Researcher: The target is an RHS repeat protein from Escherichia coli: RHSPAGRVEKFEYNAAHGQLSRYTAADGAEWQYCYDERGLLSNITDPAGQTWTQQCDERGLPVSLVSPQGEETRLAYTPQGLLSGIFRQDERRLGIEYDHHNRPETLTDVMVGEHHTEYSGHDLP

The starting design is a 64-residue minibinder: MLVEVDGRPFLAYPNEDLLIAFRLLPPGEELPPPRPKDIEGYEYLVRVYDEENRIVFIIYRRKR

Where do they meet?

Modeller: The binder's strands lie against a largely hydrophobic face of the target's strands, including Trp31, Ile44, Trp52, Leu65, Ile86 and Leu94, with polar contacts at Gln54, Thr73 and Arg88. All structures and binding effects here are model predictions, so experiments might show something different.

Researcher: How would F22Y with R61L change the interaction?

Modeller: It is predicted to strengthen it. Binder Tyr22, in strand 3, keeps phenylalanine's contacts with target Ile44 and Leu65 and adds a hydrogen bond to Gln54. In strand 5, binder Leu61 rests against target Pro104, where arginine had no lasting contact. Either could help, and this mutant becomes the parent.

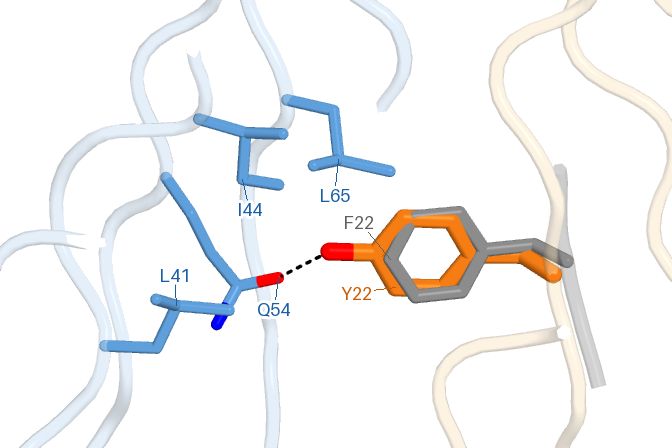
F22Y near target Ile44, Gln54 and Leu65, with the old side chain gray, the new one orange and target residues blue. These views use one predicted model apiece and draw its polar contacts as dashes; the text counts only contacts that most of the models share.

Researcher: If the parent acquires Y13L and N53Y, which way does binding move?

Modeller: Sharply downward, most likely, and the model cannot place the binder reliably. Leucine cannot reproduce the hydrogen bond from strand 2's Tyr13 to target Gln54. Tyrosine may be too bulky to replace the binder's loop residue Asn53, which bonds to target Thr73 and the Glu71 backbone.

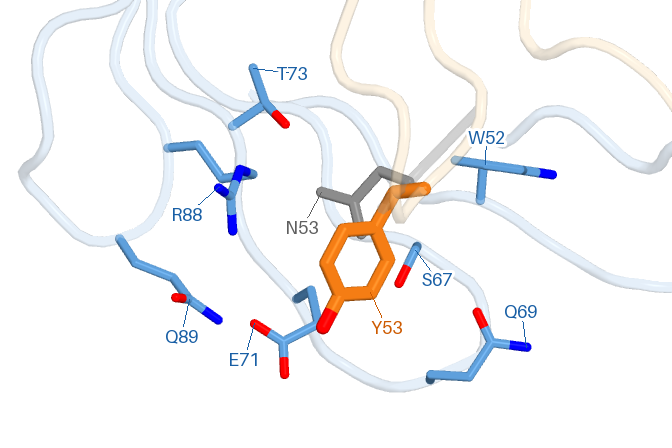
N53Y, laid onto the parent's pose, near target Glu71, Thr73 and Arg88.

Researcher: Does the binder bind better with Y13L and L45M?

Modeller: No, the prediction is much worse. Binder Leu13 still touches target Pro62 but loses the Gln54 bond, while Met45 in strand 4 settles against target Pro104 and Leu107, which leucine only grazed. Both Y13L mutants fare badly, which casts suspicion on losing the tyrosine.

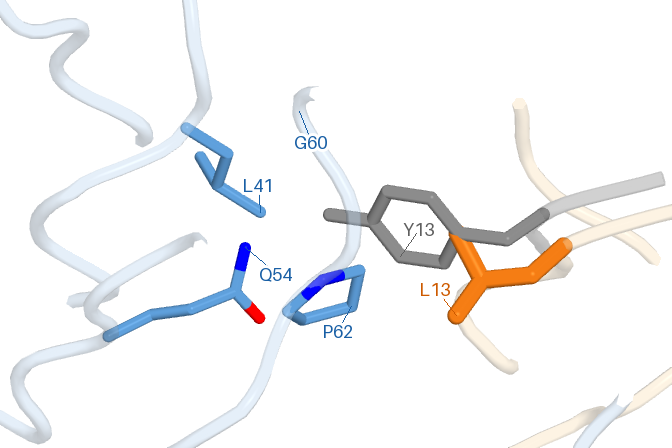
Y13L near target Gln54 and Pro62.

Researcher: Does E43V with V48R weaken or strengthen the association?

Modeller: It is expected to weaken it greatly, leaving no dependable pose. Both lie in binder strand 4. Glu43 has no regular partner, but Val48 sits against target Ile86 and Leu94, where a long, charged arginine probably fits poorly.

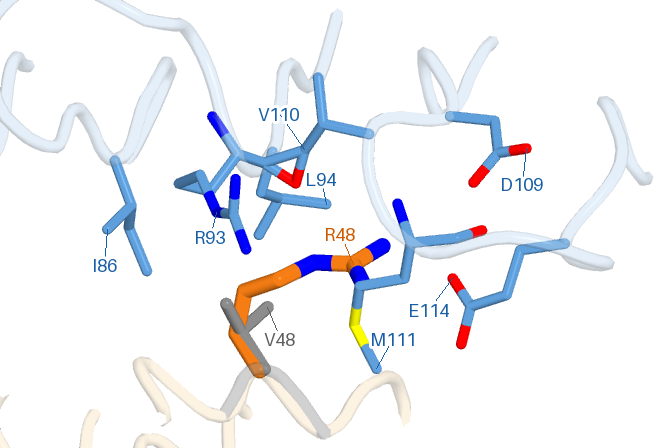
V48R, laid onto the parent's pose, near target Ile86, Arg93 and Leu94.

Researcher: Is D50S with N53R an upgrade or a downgrade?

Modeller: A large predicted downgrade, with the binder's placement uncertain. Binder Asp50, in strand 4, hydrogen-bonds to target Thr73 and forms a salt bridge with Arg88. Serine removes that negative charge, and arginine replaces Asn53 with a positive one nearby, plausibly repelling target Arg88.

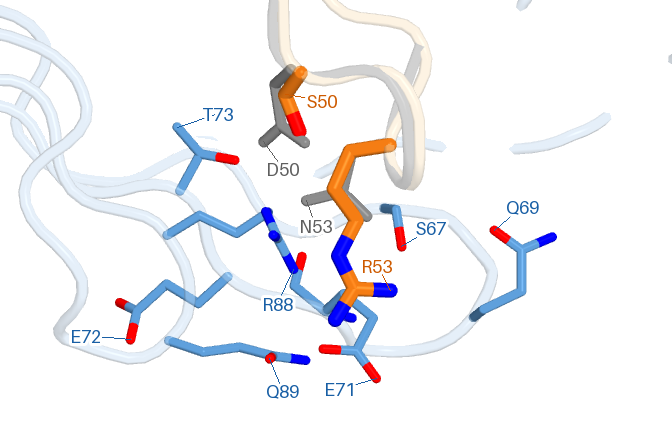
N53R and D50S, laid onto the parent's pose, near target Glu71, Thr73 and Arg88.

Researcher: What would N15D with L24R do to the interaction?

Modeller: It would weaken it severely in the model, which finds no convincing arrangement. Binder Asn15, in strand 2, bonds to the backbone of target Gly81, and aspartate lacks its donor group. Strand 3's Leu24 nestles among target Trp31, Ile44 and Trp52, a greasy spot for a charge. Either could be responsible.

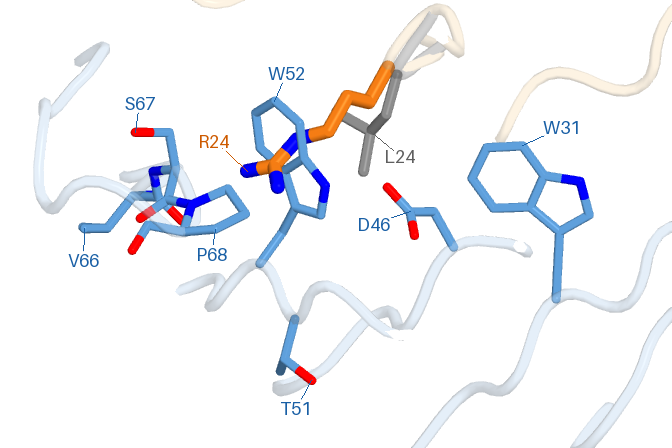
L24R, laid onto the parent's pose, near target Trp31, Asp46 and Trp52.

Researcher: Suppose the parent gains L18Y and Y22R. Where does binding go?

Modeller: Far downward, the model suggests, and the binder docks differently. In strand 3, residue 18 leaves target Leu82 and Leu83 for Arg93 and Leu94. Residue 22 abandons target Ile44, Gln54 and Leu65 for Asn102, Arg103 and Pro104. Arginine probably suits the old ring's site poorly.

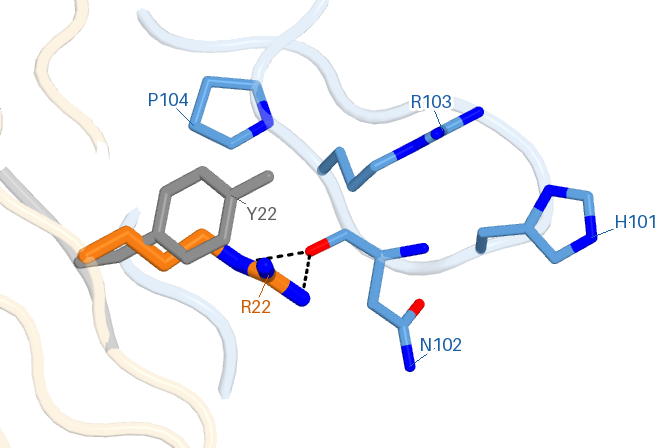
Y22R near target Asn102, Arg103 and Pro104, with the old binder laid onto the new pose.

Researcher: Is binding better with I20V and F57Y?

Modeller: No, it is predicted to be far worse, and no pose is trustworthy. Valine shortens strand 3's Ile20, which reaches target Tyr77 and Leu83. Strand 5's Phe57 lies among target Leu65, Thr73, Leu75 and Ile86, where an added hydroxyl may find neither room nor a partner.

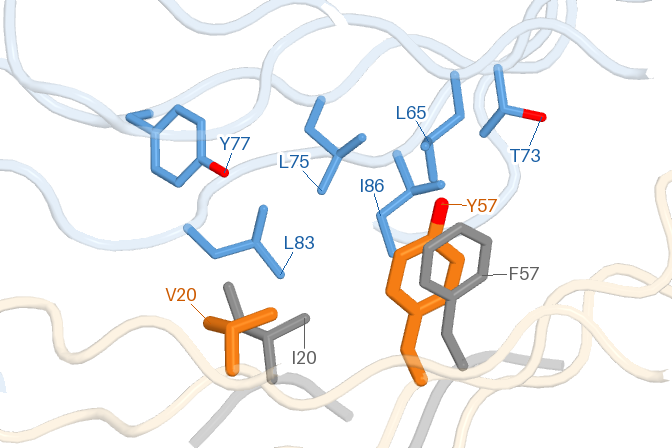
F57Y and I20V near target Leu65, Leu75, Tyr77, Leu83 and Ile86.

Researcher: Does E43K with L45F strengthen or weaken the association?

Modeller: Neither, according to the prediction. Binder residue 43 remains unengaged, while Phe45 meets target Pro104 and Leu107 and makes a backbone hydrogen bond with Ser120. The pose shifts, and binder Asp50 loses its bond to target Thr73 but pairs with Arg93. Gains and losses may cancel, and the parent stays.

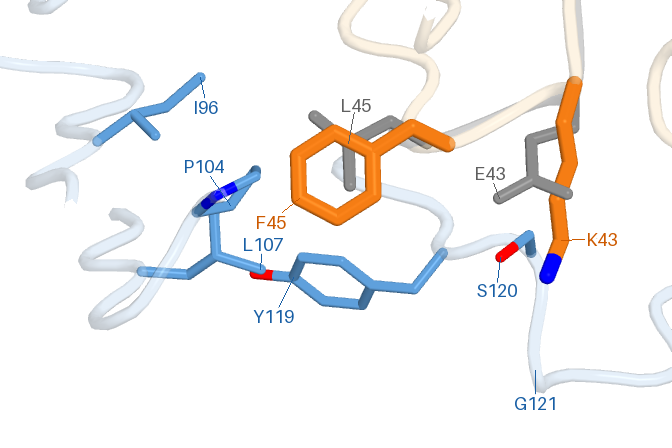
L45F and E43K near target Pro104, Leu107 and Ser120.

Researcher: Upgrade or downgrade for F57E with I59P?

Modeller: A steep computed downgrade, without a credible pose. Glutamate puts a charge where binder Phe57 fills a hydrophobic patch. Proline replaces Ile59, which touches target Leu83, and may distort strand 5 because it lacks a backbone NH.

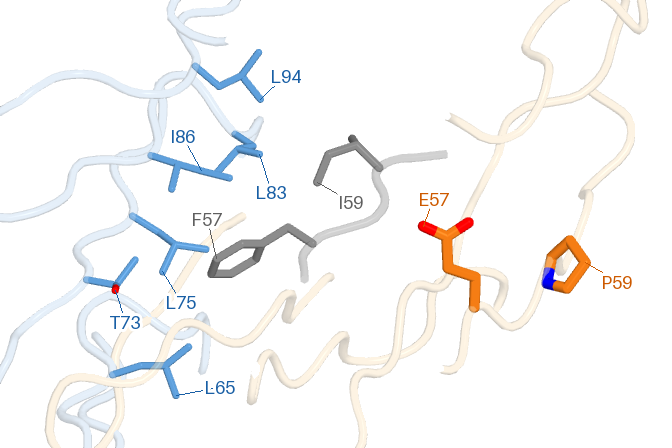
F57E and I59P, laid onto the parent's pose, near target Leu65, Leu75, Leu83 and Ile86.

Researcher: How would E4K with R23K affect the interaction?

Modeller: It would strengthen it, the model predicts. In strand 1, binder Glu4 had no stable partner, whereas Lys4 forms a salt bridge with target Glu9. Strand 3's Arg23 only brushed target Trp31, and lysine makes no lasting contact. The charge pairing is the likelier cause, though it is not isolated. Both substitutions pass into the new parent.

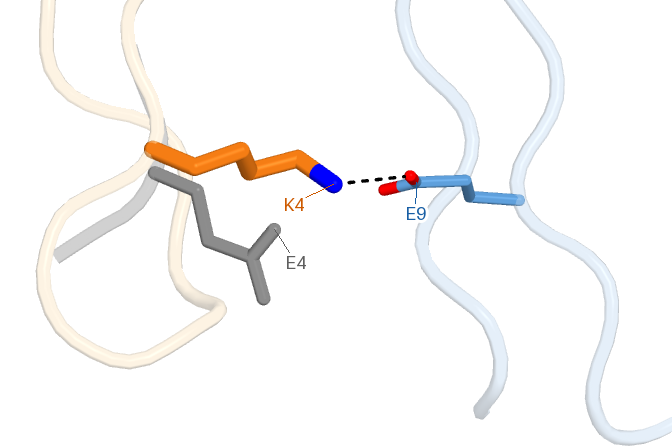
E4K beside target Glu9.

Researcher: If that parent takes on E52R and F57H, which way does binding move?

Modeller: Steeply downward, most likely, with a different pose. The binder's loop residue Glu52 loses its salt bridge to target Arg88 as the charge reverses. The more polar His57 holds none of phenylalanine's contacts. Either loss might dislodge the binder.

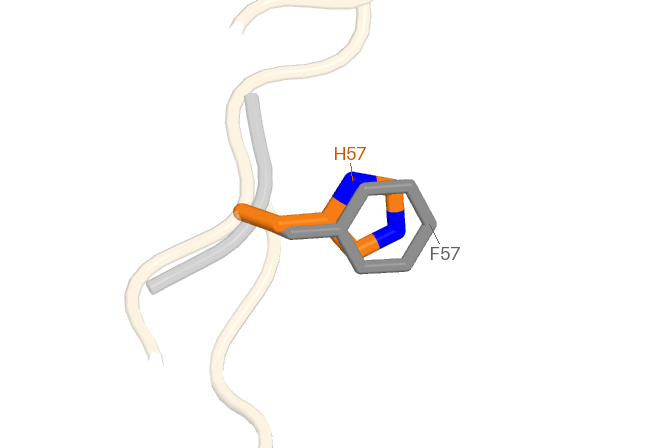
F57H, with the old binder laid onto the new pose and no target residue close enough to draw.

Researcher: Does it bind better with N15Q and P26A?

Modeller: No, predicted binding is worse. Binder Gln15 keeps the backbone bonds to target Gly81 and Leu83 and also touches target Leu61 and Tyr77, but neighbouring binder Glu16 loses target Leu82. Replacing the binder's loop residue Pro26 with alanine retains target Trp31 while trading Asp46 and Trp52 for Pro47.

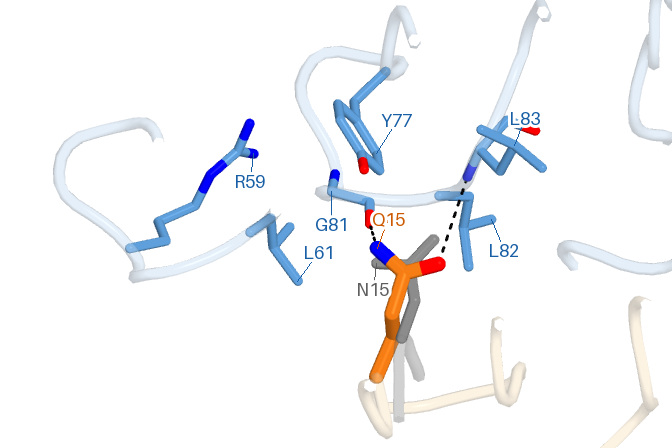
N15Q near target Leu61, Tyr77, Gly81 and Leu83.

Researcher: Does N15Q with D17E weaken or strengthen the association?

Modeller: It weakens it in the model. This time binder Gln15 loses the backbone bonds and only skims target Leu61 and Gly81. In the binder's adjoining loop, Glu17 reaches target Leu82 and Asn102, where aspartate was idle, but Glu16 again loses Leu82. Glutamine's extra length may unsettle this turn.

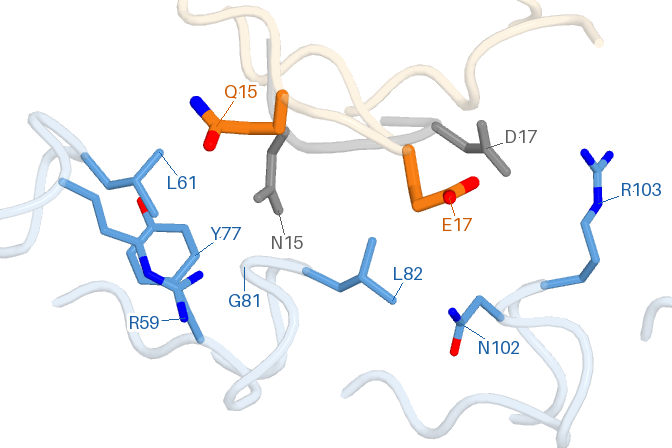
N15Q and D17E near target Gly81, Leu82 and Asn102.

Researcher: Is P26A with K37P an upgrade or a downgrade?

Modeller: Neither; it is a predicted sideways move and is not kept. Binder Ala26 again touches target Trp31 and Pro47, and loop residue 37 stays clear of the target either way. That points toward N15Q as the cause of the earlier drop with P26A.

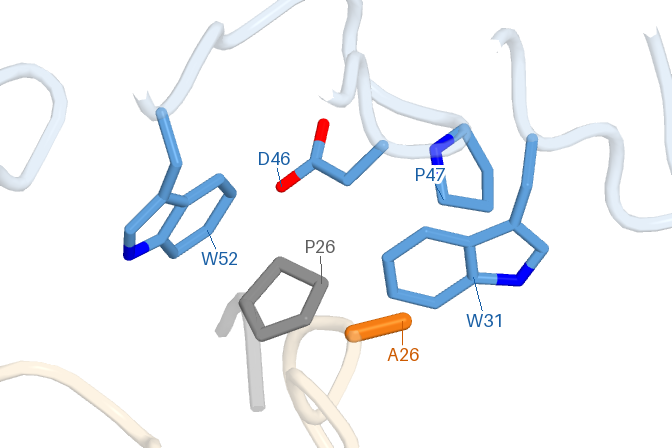
P26A near target Trp31, Asp46, Pro47 and Trp52.

Researcher: How would E16D with Y49F change things?

Modeller: Computed binding hardly changes, so the parent stands. Binder Asp16 keeps glutamate's charge and its contact with target Leu82. Residue 49, in strand 4, has no persistent target contact with or without its hydroxyl.

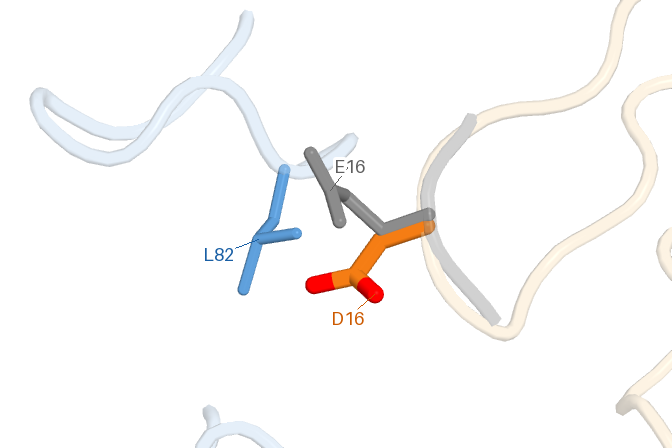
E16D beside target Leu82.

Researcher: With N15Q and L61R, which direction does binding take?

Modeller: Strongly downward, by prediction. Binder Gln15 keeps its backbone bonds, so those don't explain the drop. Binder Leu61 lay against target Pro104 and Tyr119, whereas the restored arginine only grazes Thr117 and Tyr119. The loss exceeds that of the other N15Q mutants, suggesting the leucine matters.

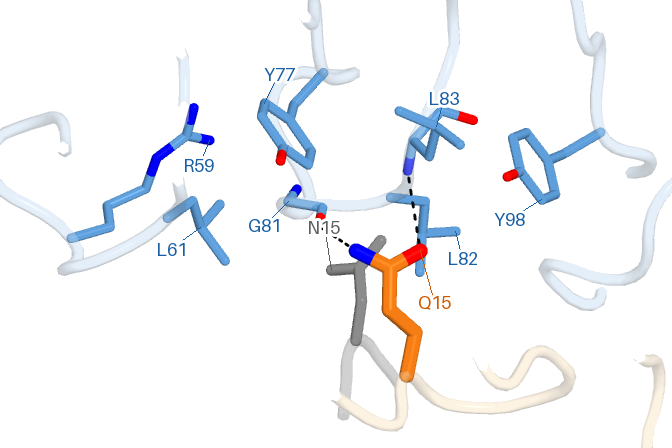
N15Q near target Tyr77, Gly81, Leu82 and Leu83.

Researcher: Does the binder do better with N53Y and F57I?

Modeller: No, it is expected to do far worse, and its position is unresolved. Tyrosine removes the compact amide of binder Asn53, bonded to target Thr73 and the Glu72 backbone. Isoleucine is hydrophobic but may not fill the space of binder Phe57's flat ring.

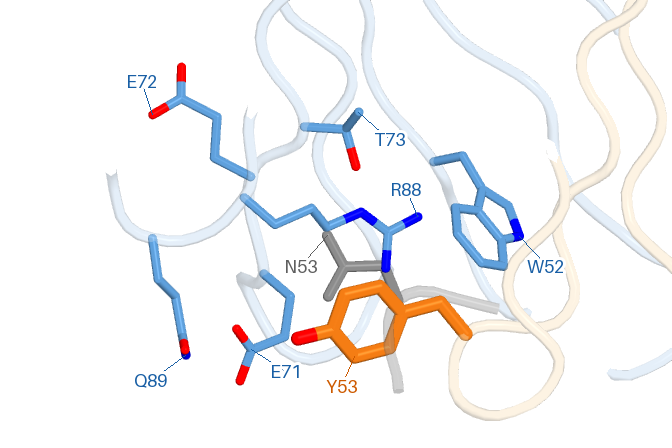
N53Y near target Glu71, Glu72, Thr73 and Arg88.

Researcher: Which design comes out best overall?

Modeller: The one carrying E4K, F22Y, R23K and R61L, predicted to bind far better than the start, with a confidently modelled interface: MLVKVDGRPFLAYPNEDLLIAYKLLPPGEELPPPRPKDIEGYEYLVRVYDEENRIVFIIYLRKR

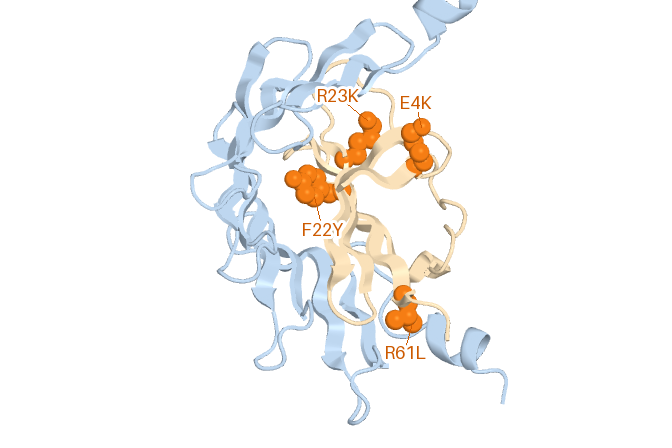
The final complex, with the target pale blue, the binder pale orange and side chains that differ from the start as orange spheres.

Researcher: What does this target want from a binder?

Modeller: The predictions favor a hydrophobic face: binder Leu24 against target Trp31 and Trp52, Val48 against Leu94, Phe57 among Leu65, Leu75 and Ile86, Ile20 and Ile59 against Leu83, and Leu61 against Pro104. They also favor binder Tyr13 and Tyr22 bonding to target Gln54, and short amides at Asn15 and Asn53 reaching the target's backbone. Charges do best with opposite partners, binder Lys4 with target Glu9, and binder Asp50 and Glu52 with target Arg88.

Binder positions 16, 26, 37, 43 and 49 appear tolerant. The predictions argue against charges in the hydrophobic face, positive residues near target Arg88, larger side chains at binder positions 15 and 53, and replacing Phe57. Because the substitutions come in pairs, each single-position preference remains an inference.